An antibody Fv against an Arm DNA-binding domain

An arginine on one strand of the target met the starting antibody in two ways, through its charged side chain and through its backbone. The target was an Arm DNA-binding domain-containing protein from Hymenobacter. All structures and outcomes here were computed by a prediction model, and none was measured.

Target: MVTQFVLRTDKKDSVGRCPVHLVVYFDGVRLKCATGEKCKPADWNASRQEFRKSYPLPDDANALLARLTNDALAWWRKLRAEGEAPTVAGLRVALRPASVPEAVVVE

Starting Fv: VH: QVQLVQSGAEVRKPGASTKVSCKASGYTFTQDFIHWVRQAPGQGLEWMGIIFPKGGLTTYAQKLQGRVTMTRDTSTSTVYMELSSLRSEDTAVYYCARLPWGYYNPDYDNAYWGQGTLVTVSS VL: QSVLTQPSSVSGTPGQRVTISCSGSSSNLEIDYFNWYQQLPGTAPKLLIYGDDNRPSGVPDRFSGSKSGTSASLAISGLQSEDEADYYCAASLAYVIMLVFGGGTKLTVL

The two are predicted to dock like this:
């Protein structure tokens, strides 16, 4: 399994920020998933696939990218062990924050 | 100054195998895919497959599945392409290439090709 | 049979604008992006356009690319004699690890 983080300059918003996507490669499959982060091209180090120091809270943002890599690896290992087909929806679920509030009010 | 340097021309008989090397320099070898592309005389470009040197992930063109194997040696920054059960239609120039991501990326905004390796399959 | 169809040849005179088309053959084959390559006789291909419309460093701004659905176009304005070459489109697919080349277009400068 290979992971890469890419800046989607083709999806620039009105203030010039571009989404960062995770791309996952394995077994002939290529999947892309939003990280939830976006930045201007000047804040992105494409060679290192990480945020530059000019980005707000860059250590926290780069720690998020490392977490997403580990979560994608865990998801891929589970798929392989279970013989399941990969999907974009499955990857998105695997990358959801672990801190989903437990106190969901059901009325 | 990214550079890909390939092994020299080869002549092979039908049914044999060939193994072409591609030594990379000028960038971190483990950070990017290497593609293999061939071109028969007077013909267009044909994608053969890719390898990611870190971990050795490979994917091959369906037409070549079962005959092509791509490997790497990270200690020498070298990728290899081996094609078995050679036929006369496998006569081609074989290129290794580091190709761009497809999105705007000023750090990876170019392609780098090896010089090509002519493999001739003749009886 | 190529998934990407290019005209086999195009021609123009110095100073003219020419375009080279690249058409996908199936709407259910999802293309992520197109690249364009120039190949002079006896040499390896050279990148002209990546990610549909981006020029790498060292490529003159008279070369431009565009994408529409499963089709792409390379435009060359201010045509020069050194532009005589073969031109290939290439598509990277969205959900499978595959790169597809078009059949190539020979550009002749008259």
């Amino acid at each position: 399994m290979v992971t890469q983080f890419v800046l989607r300059t083709d999806k620039k918003d009105s203030v010039g920020r571009c989404p960062v996507h995770l791309v996952v490669y394995f077994d002939g499959v290529r999947l892309k998933c939003a990280t939830g982060e976006k930045c201007k091209p000047a804040d992105w180090n494409a060679s290192r696939q990480e945020f530059r120091k000019s980005y707000p809270l860059p250590d926290d943002a780069n720690a998020l990218l490392a977490r997403l890599t580990n979560d994608a690896l865990a998801w891929w290992r589970k798929l392989r062990a279970e013989g399941e087909a990969p999907t974009v929806a499955g990857l998105r679920v695997a990358l959801r924050p672990a801190s989903v509030p437990e106190a969901v009010v059901v009325e | 100054q990214v550079q890909l340097v390939q092994s020299g021309a080869e002549v092979r008989k039908p049914g044999a195998s060939t193994k072409v090397s591609c030594k990379a320099s000028g960038y971190t070898f483990t950070q990017d895919f290497i593609h293999w592309v061939r071109q028969a005389p007077g013909q267009g470009l044909e994608w053969m497959g890719i390898i990611f040197p870190k971990g050795g992930l490979t994917t091959y063109a369906q037409k070549l599945q079962g005959r092509v194997t791509m490997t790497r040696d990270t200690s020498t920054s070298t990728v290899y392409m081996e094609l078995s059960s050679l036929r006369s239609e496998d006569t081609a120039v074989y290129y290794c290439a580091r190709l761009p991501w497809g999105y705007y990326n000023p750090d990876y905004d170019n392609a780098y090709w090896g010089q090509g390796t002519l493999v001739t399959v003749s009886s | 049979q190529s998934v990407l169809t290019q005209p086999s040849s195009v021609s123009g005179t110095p100073g003219q604008r020419v375009t080279i088309s690249c058409s996908g053959s199936s709407s259910n084959l999802e293309i992520d992006y197109f690249n364009w390559y120039q190949q002079l006789p006896g040499t390896a291909p050279k990148l002209l356009i990546y990610g549909d419309d981006n020029r790498p460093s060292g490529v003159p701004d008279r070369f431009s690319g565009s994408k529409s659905g499963t089709s792409a176009s390379l435009a060359i304005s201010g045509l020069q004699s050194e532009d005589e070459a073969d031109y290939y489109c290439a598509a990277s697919l969205a959900y499978v690890i595959m790169l597809v080349f078009g059949g190539g277009t020979k550009l002749t400068v008259l």

Numbering runs sequentially along each chain. That arginine, target Arg30, and nearby Lys32 formed salt bridges with light-chain Asp32, while CDR-L3 hydrogen-bonded to target Gly28 and Arg30. The heavy chain covered target Val2 and Tyr25, and its CDR-H3 reached the N-terminal strand and adjacent loops.

The first trial changed heavy-chain glycine 55 to asparagine and light-chain tyrosine 95 to histidine, and the predicted bond with the target was stronger. In CDR-H2, Asn55 hydrogen-bonded to the backbone of target Met1, where glycine had made no steady contact. His95 kept tyrosine's backbone hydrogen bond with target Arg30. The new bond is a plausible cause, but the mutations were not separated. Both were carried forward.

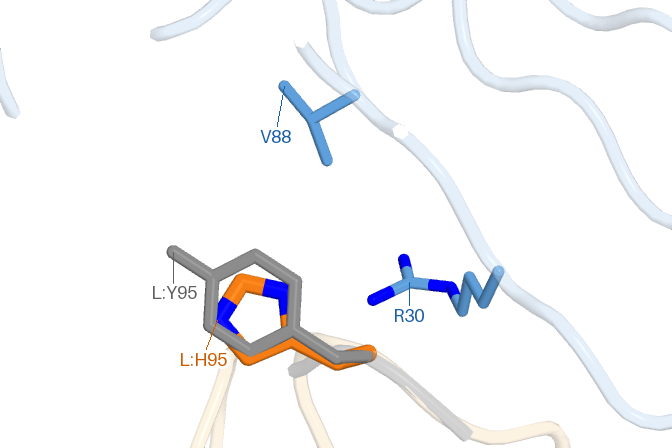
Light-chain tyrosine 95 to histidine beside target Arg30 and Val88, with the old side chain gray, the new one orange and the target blue. These views use one predicted model apiece and draw its polar contacts as dashes; the text counts only contacts that most of the models share.

Next came heavy-chain asparagine 105 to glutamine with light-chain alanine 94 to threonine, which won on predicted affinity against the best design so far. Asn105 had rested on target Ala46; the longer glutamine reached target Leu7, packing against it and hydrogen-bonding to its backbone. Neighboring heavy-chain Tyr104 gained a backbone bond to target Thr9. Thr94, like alanine, only grazed the target. Both were kept, though their separate shares are unknown.

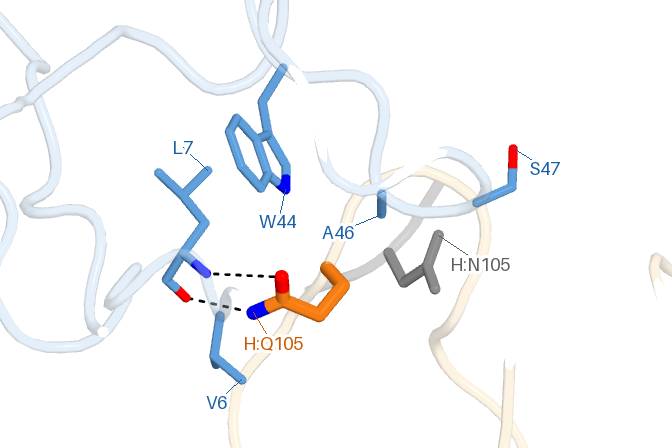
Heavy-chain asparagine 105 to glutamine, near target Leu7 and Ala46.

For heavy-chain tyrosine 103 to methionine with glutamine 105 to tryptophan, the model expected binding to fall. Met103 touched target Val6 instead of Arg8 and Asp10, and Trp105 lay against target Gln49, giving up the bond to Leu7. The bond to Thr9 also went. These greasier side chains seemed a poor match for a polar stretch, and were dropped.

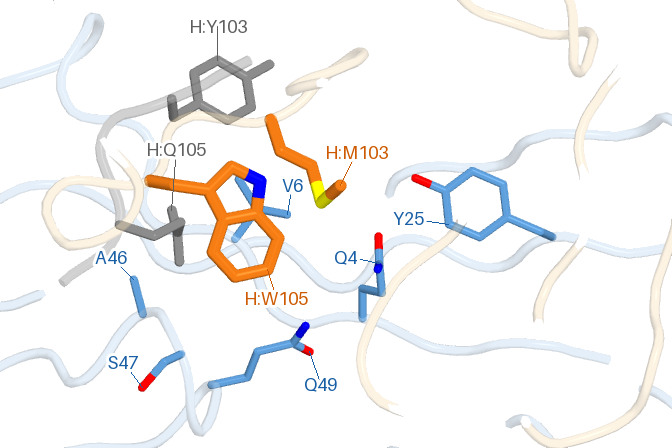
Heavy-chain tyrosine 103 to methionine and glutamine 105 to tryptophan, near target Val6 and Gln49.

Light-chain aspartate 32 to glycine was flagged as a possible large loss of affinity. The model could no longer place the antibody with confidence. Glycine removed the CDR-L1 carboxylate that bridged target Arg30 and Lys32, suggesting that this charge pairing anchored the complex. Aspartate stayed.

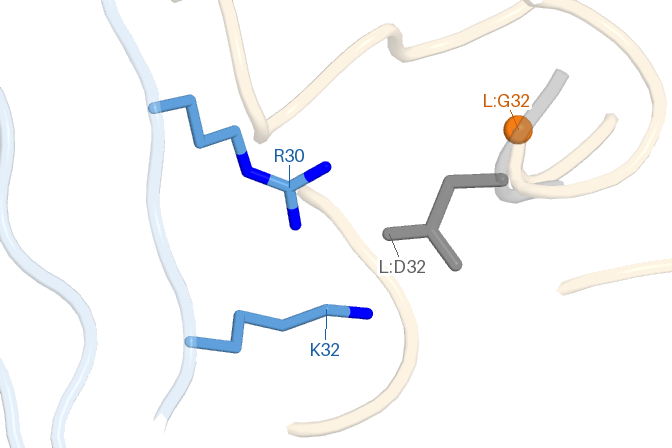
Light-chain aspartate 32 to glycine, laid onto the earlier pose beside target Arg30 and Lys32.

In the model, heavy-chain leucine 57 to phenylalanine left the antibody better at binding. Leucine had been touching only target Val2, whereas the ring reached Val2, Tyr25 and Phe26. A broad, flat side chain probably covered this hydrophobic patch more fully. The mutation joined the best design so far.

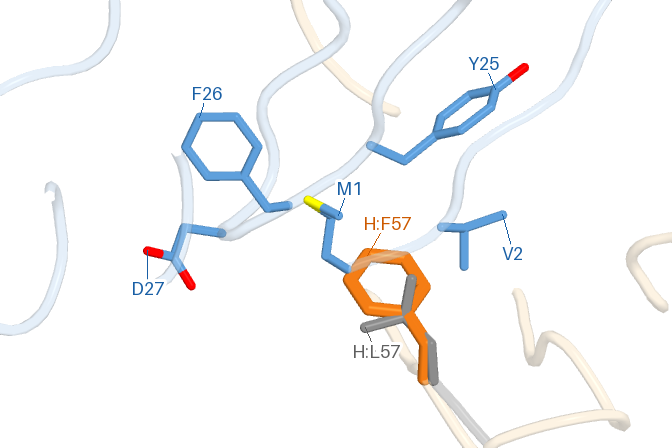
Heavy-chain leucine 57 to phenylalanine, near target Val2, Tyr25 and Phe26.

Heavy-chain phenylalanine 52 to leucine was computed to lower affinity sharply. Leucine still touched target Val2, but heavy-chain Phe33 lost that contact and Asn55 lost its bond to target Met1. The ring may have held its CDR-H1 and CDR-H2 neighbors in position, and it was retained.

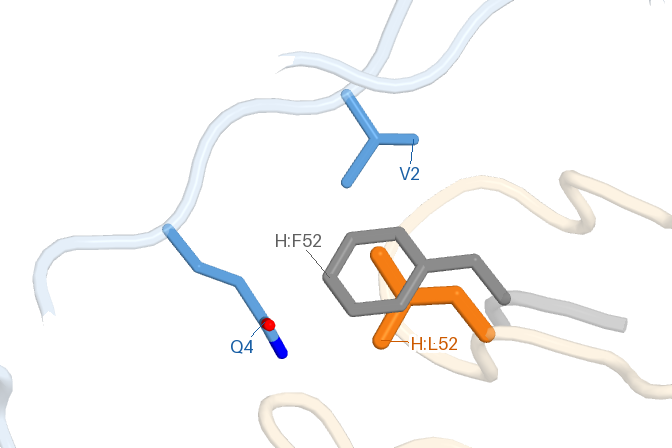
Heavy-chain phenylalanine 52 to leucine, near target Val2 and Gln4.

With heavy-chain phenylalanine 33 to proline, the predicted bond was weaker than in the best design so far. The CDR-H1 ring had covered target Val2, Gln4 and Tyr25, and compact proline made no steady contact. The pose shifted, pulling heavy-chain Phe57 off target Tyr25 and Phe26. New CDR-H3 contacts apparently did not compensate, so Phe33 stayed.

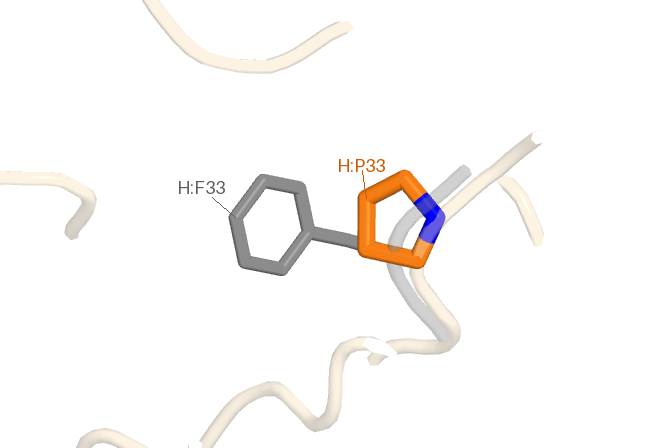
Heavy-chain phenylalanine 33 to proline, with no target residue close enough to be drawn.

Light-chain leucine 93 to aspartate with histidine 95 to tyrosine lost heavily on predicted affinity. Both positions had bonded to target Arg30 through their backbones, and the variant had no reliable pose. Tyrosine had already served at 95, so suspicion fell on the aspartate, which may have unsettled CDR-L3. Neither was kept.

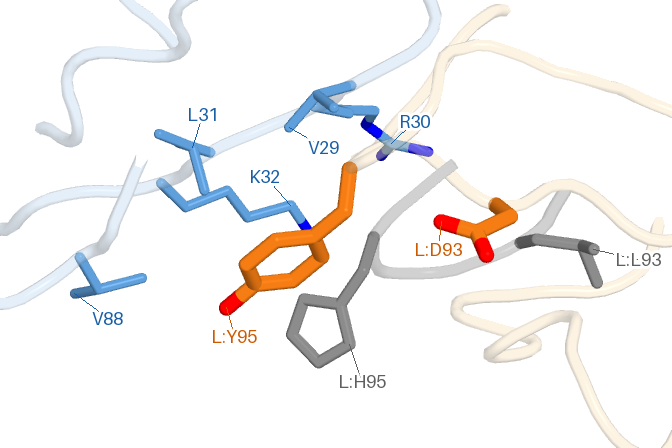
Light-chain leucine 93 to aspartate and histidine 95 to tyrosine, laid onto the earlier pose near target Arg30 and Lys32.

For heavy-chain phenylalanine 57 to leucine with tyrosine 104 to aspartate, binding was expected to fall. Leu57 touched target Met1 and Val2 but gave up Tyr25 and Phe26. Asp104 traded the backbone bond to target Thr9 for salt bridges with Arg30 and Lys32, in a shifted pose that also broke the bond to Leu7. Since leucine had already fared less well at 57, the aspartate's share was unclear. The pair was discarded.

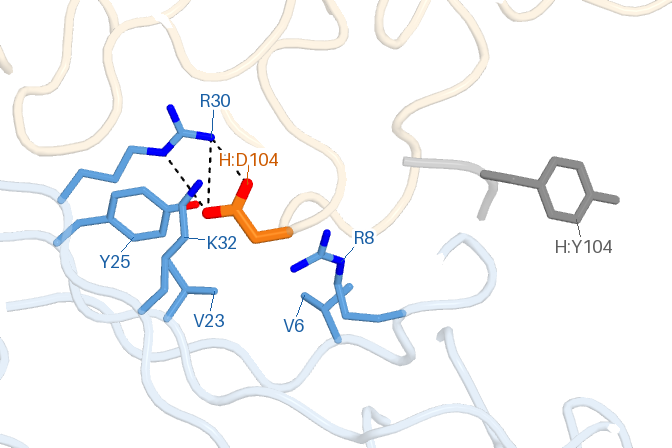
Heavy-chain tyrosine 104 to aspartate, near target Val23, Arg30 and Lys32.

Heavy-chain tryptophan 101 to tyrosine came out as probably neutral for affinity. Either ring lay against target Val6, so the smaller aromatic seemed sufficient at this CDR-H3 position. Tryptophan remained.

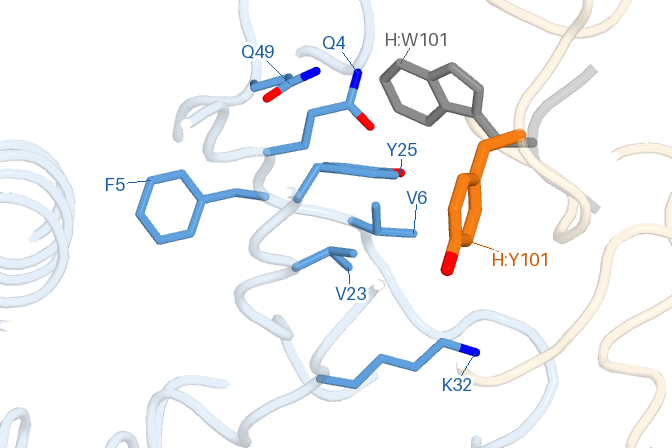
Heavy-chain tryptophan 101 to tyrosine, near target Gln4, Val6 and Tyr25.

Light-chain threonine 94 to glutamate with histidine 95 to tyrosine left modelled binding about the same. Glu94 formed a salt bridge with target Lys32, and Tyr95 kept its backbone bond while adding contact with target Val88. Light-chain Ser92, however, lost a hydrogen bond to target Arg30. Gains and losses may have cancelled, and the pair was not adopted.

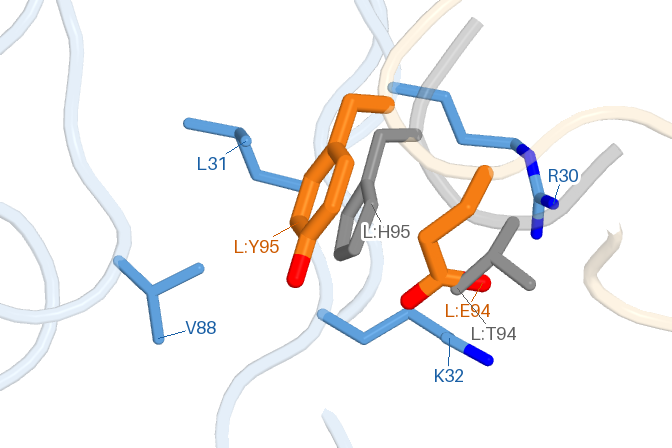
Light-chain threonine 94 to glutamate and histidine 95 to tyrosine, near target Arg30, Lys32 and Val88.

Heavy-chain tyrosine 108 to phenylalanine with light-chain aspartate 32 to asparagine was computed to lower affinity greatly. No dependable pose emerged. Tyr108 had merely rested on target Ala46, whereas Asp32 had held both basic residues. Asparagine keeps aspartate's shape without its charge, making it the likelier cause. Both were dropped.

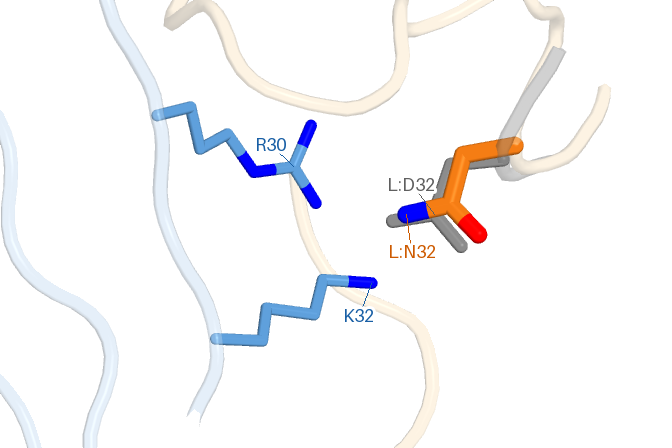
Light-chain aspartate 32 to asparagine, laid onto the earlier pose beside target Arg30 and Lys32.

With light-chain serine 92 to threonine and isoleucine 97 to threonine, the predicted bond was weaker. Thr92 touched target Arg30 without serine's hydrogen bond. Thr97 kept its contacts with target Tyr25 and Gly28, but exchanged hydrophobic packing on Val29 for a bond to its backbone. CDR-H3 also lost its bonds to target Leu7 and Thr9. Either mutation could have been responsible, and neither was kept.

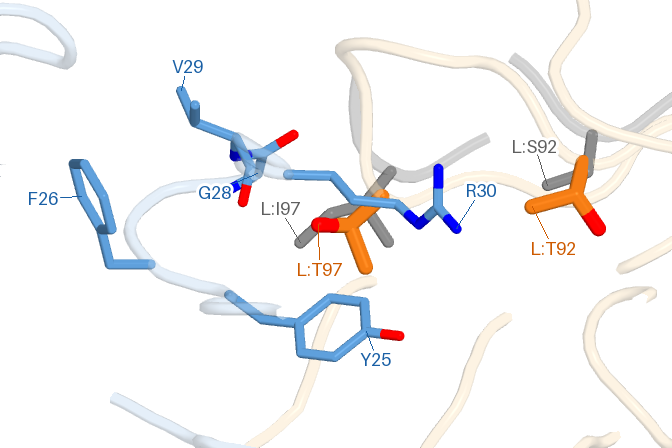
Light-chain serine 92 to threonine and isoleucine 97 to threonine, near target Tyr25, Val29 and Arg30.

Heavy-chain phenylalanine 57 to glycine with light-chain tyrosine 33 to alanine lost by a wide margin on predicted affinity. Neither small residue made steady contact, and the pose moved. Tyr33 had only brushed target Arg30, so uncovering target Val2, Tyr25 and Phe26 was the more obvious cost, though not an isolated one. Both rings stayed.

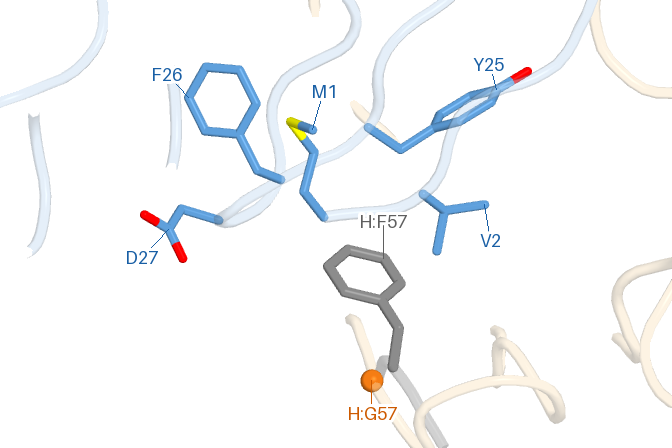
Heavy-chain phenylalanine 57 to glycine, near target Val2, Tyr25 and Phe26.

For heavy-chain tyrosine 104 to aspartate with light-chain leucine 93 to tryptophan, the model expected binding to drop. Trp93 preserved the backbone bond to target Arg30. Asp104 again left target Thr9 to pair with Lys32, and again the pose shifted and the Leu7 bond broke. The repeat suggested that this acid drew CDR-H3 out of place. The pair was set aside.

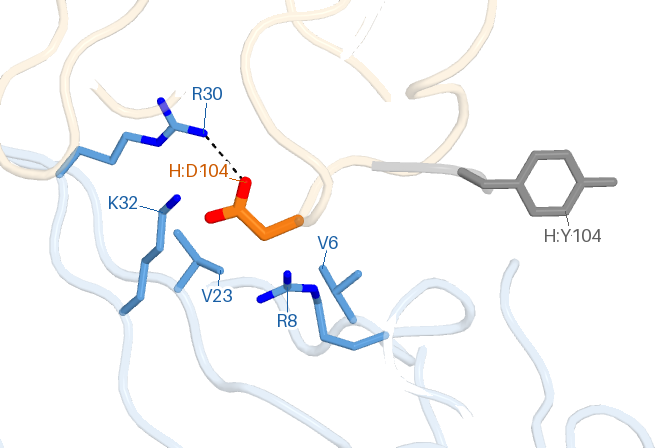
Heavy-chain tyrosine 104 to aspartate, near target Arg8, Val23 and Lys32.

Heavy-chain tyrosine 103 to tryptophan with light-chain aspartate 32 to asparagine was flagged as a possible steep loss of affinity. In a shifted pose, Trp103 touched target Arg8 and Lys32 but lacked the hydrogen bond tyrosine had been making to Lys32. Asn32 lost both salt bridges and only grazed target Arg30. The basic pair had thus lost key polar partners, and neither mutation was kept.

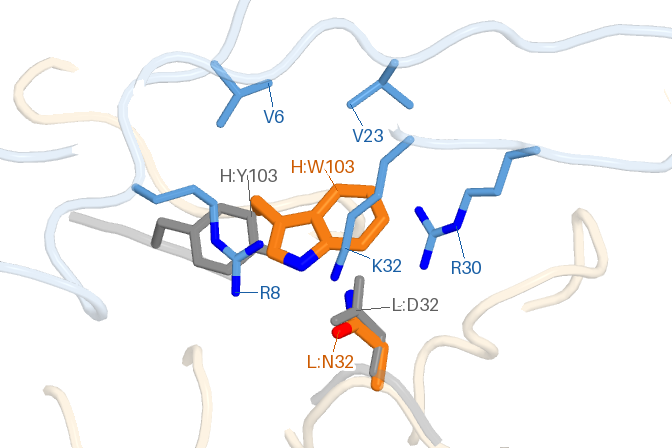
Heavy-chain tyrosine 103 to tryptophan and light-chain aspartate 32 to asparagine, near target Arg8, Arg30 and Lys32.

Heavy-chain tyrosine 108 to asparagine appeared to leave modelled binding no better or worse. The contact with target Ala46 vanished, while heavy-chain Asp107 gained a bond to that residue's backbone. The ring therefore looked dispensable, which further implicated light-chain Asn32 in the earlier pairing with Phe108. Tyrosine remained.

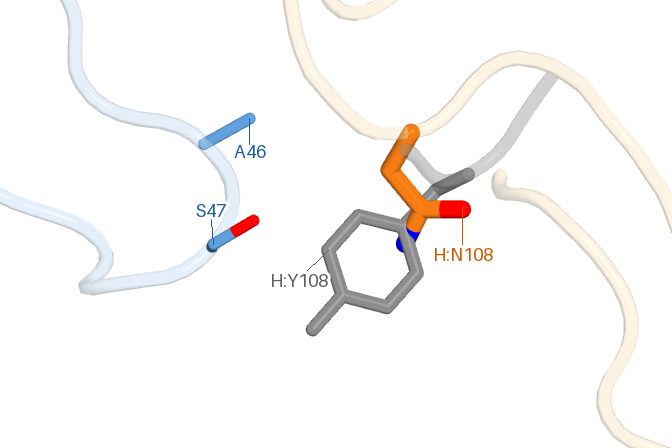
Heavy-chain tyrosine 108 to asparagine, near target Ala46 and Ser47.

The best design overall came from the fifth trial and carried heavy-chain Asn55, Phe57 and Gln105 with light-chain Thr94 and His95. It was predicted to bind far better than the start, with moderate confidence in the interface.

Final Fv: VH: QVQLVQSGAEVRKPGASTKVSCKASGYTFTQDFIHWVRQAPGQGLEWMGIIFPKNGFTTYAQKLQGRVTMTRDTSTSTVYMELSSLRSEDTAVYYCARLPWGYYQPDYDNAYWGQGTLVTVSS VL: QSVLTQPSSVSGTPGQRVTISCSGSSSNLEIDYFNWYQQLPGTAPKLLIYGDDNRPSGVPDRFSGSKSGTSASLAISGLQSEDEADYYCAASLTHVIMLVFGGGTKLTVL

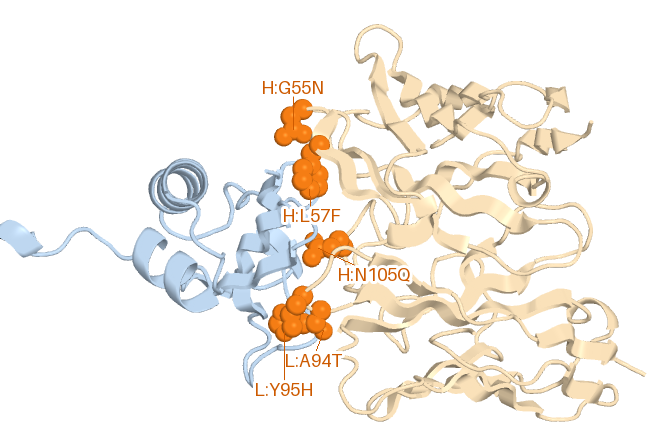
The final complex, with the target pale blue, the antibody pale orange and side chains that differ from the start as orange spheres.

The predictions favor an acid at light-chain 32, facing target Arg30 and Lys32, and aromatic rings at heavy-chain 33, 52 and 57 over the patch around target Val2 and Tyr25. With less certainty, because these were changed in pairs, they favor amides at heavy-chain 55 and 105 to meet the target backbone, tyrosines at heavy-chain 103 and 104, and light-chain Ser92, Leu93 and Ile97 along target Gly28 to Arg30. Heavy-chain 101 accepted either aromatic tested, and heavy-chain 108 and light-chain 94 and 95 seemed tolerant. The changes to avoid are neutralizing light-chain Asp32, shrinking the rings over target Val2, and probably adding acids at heavy-chain 104 or light-chain 93. Extra salt bridges to the basic pair brought no predicted gain in any variant that formed them.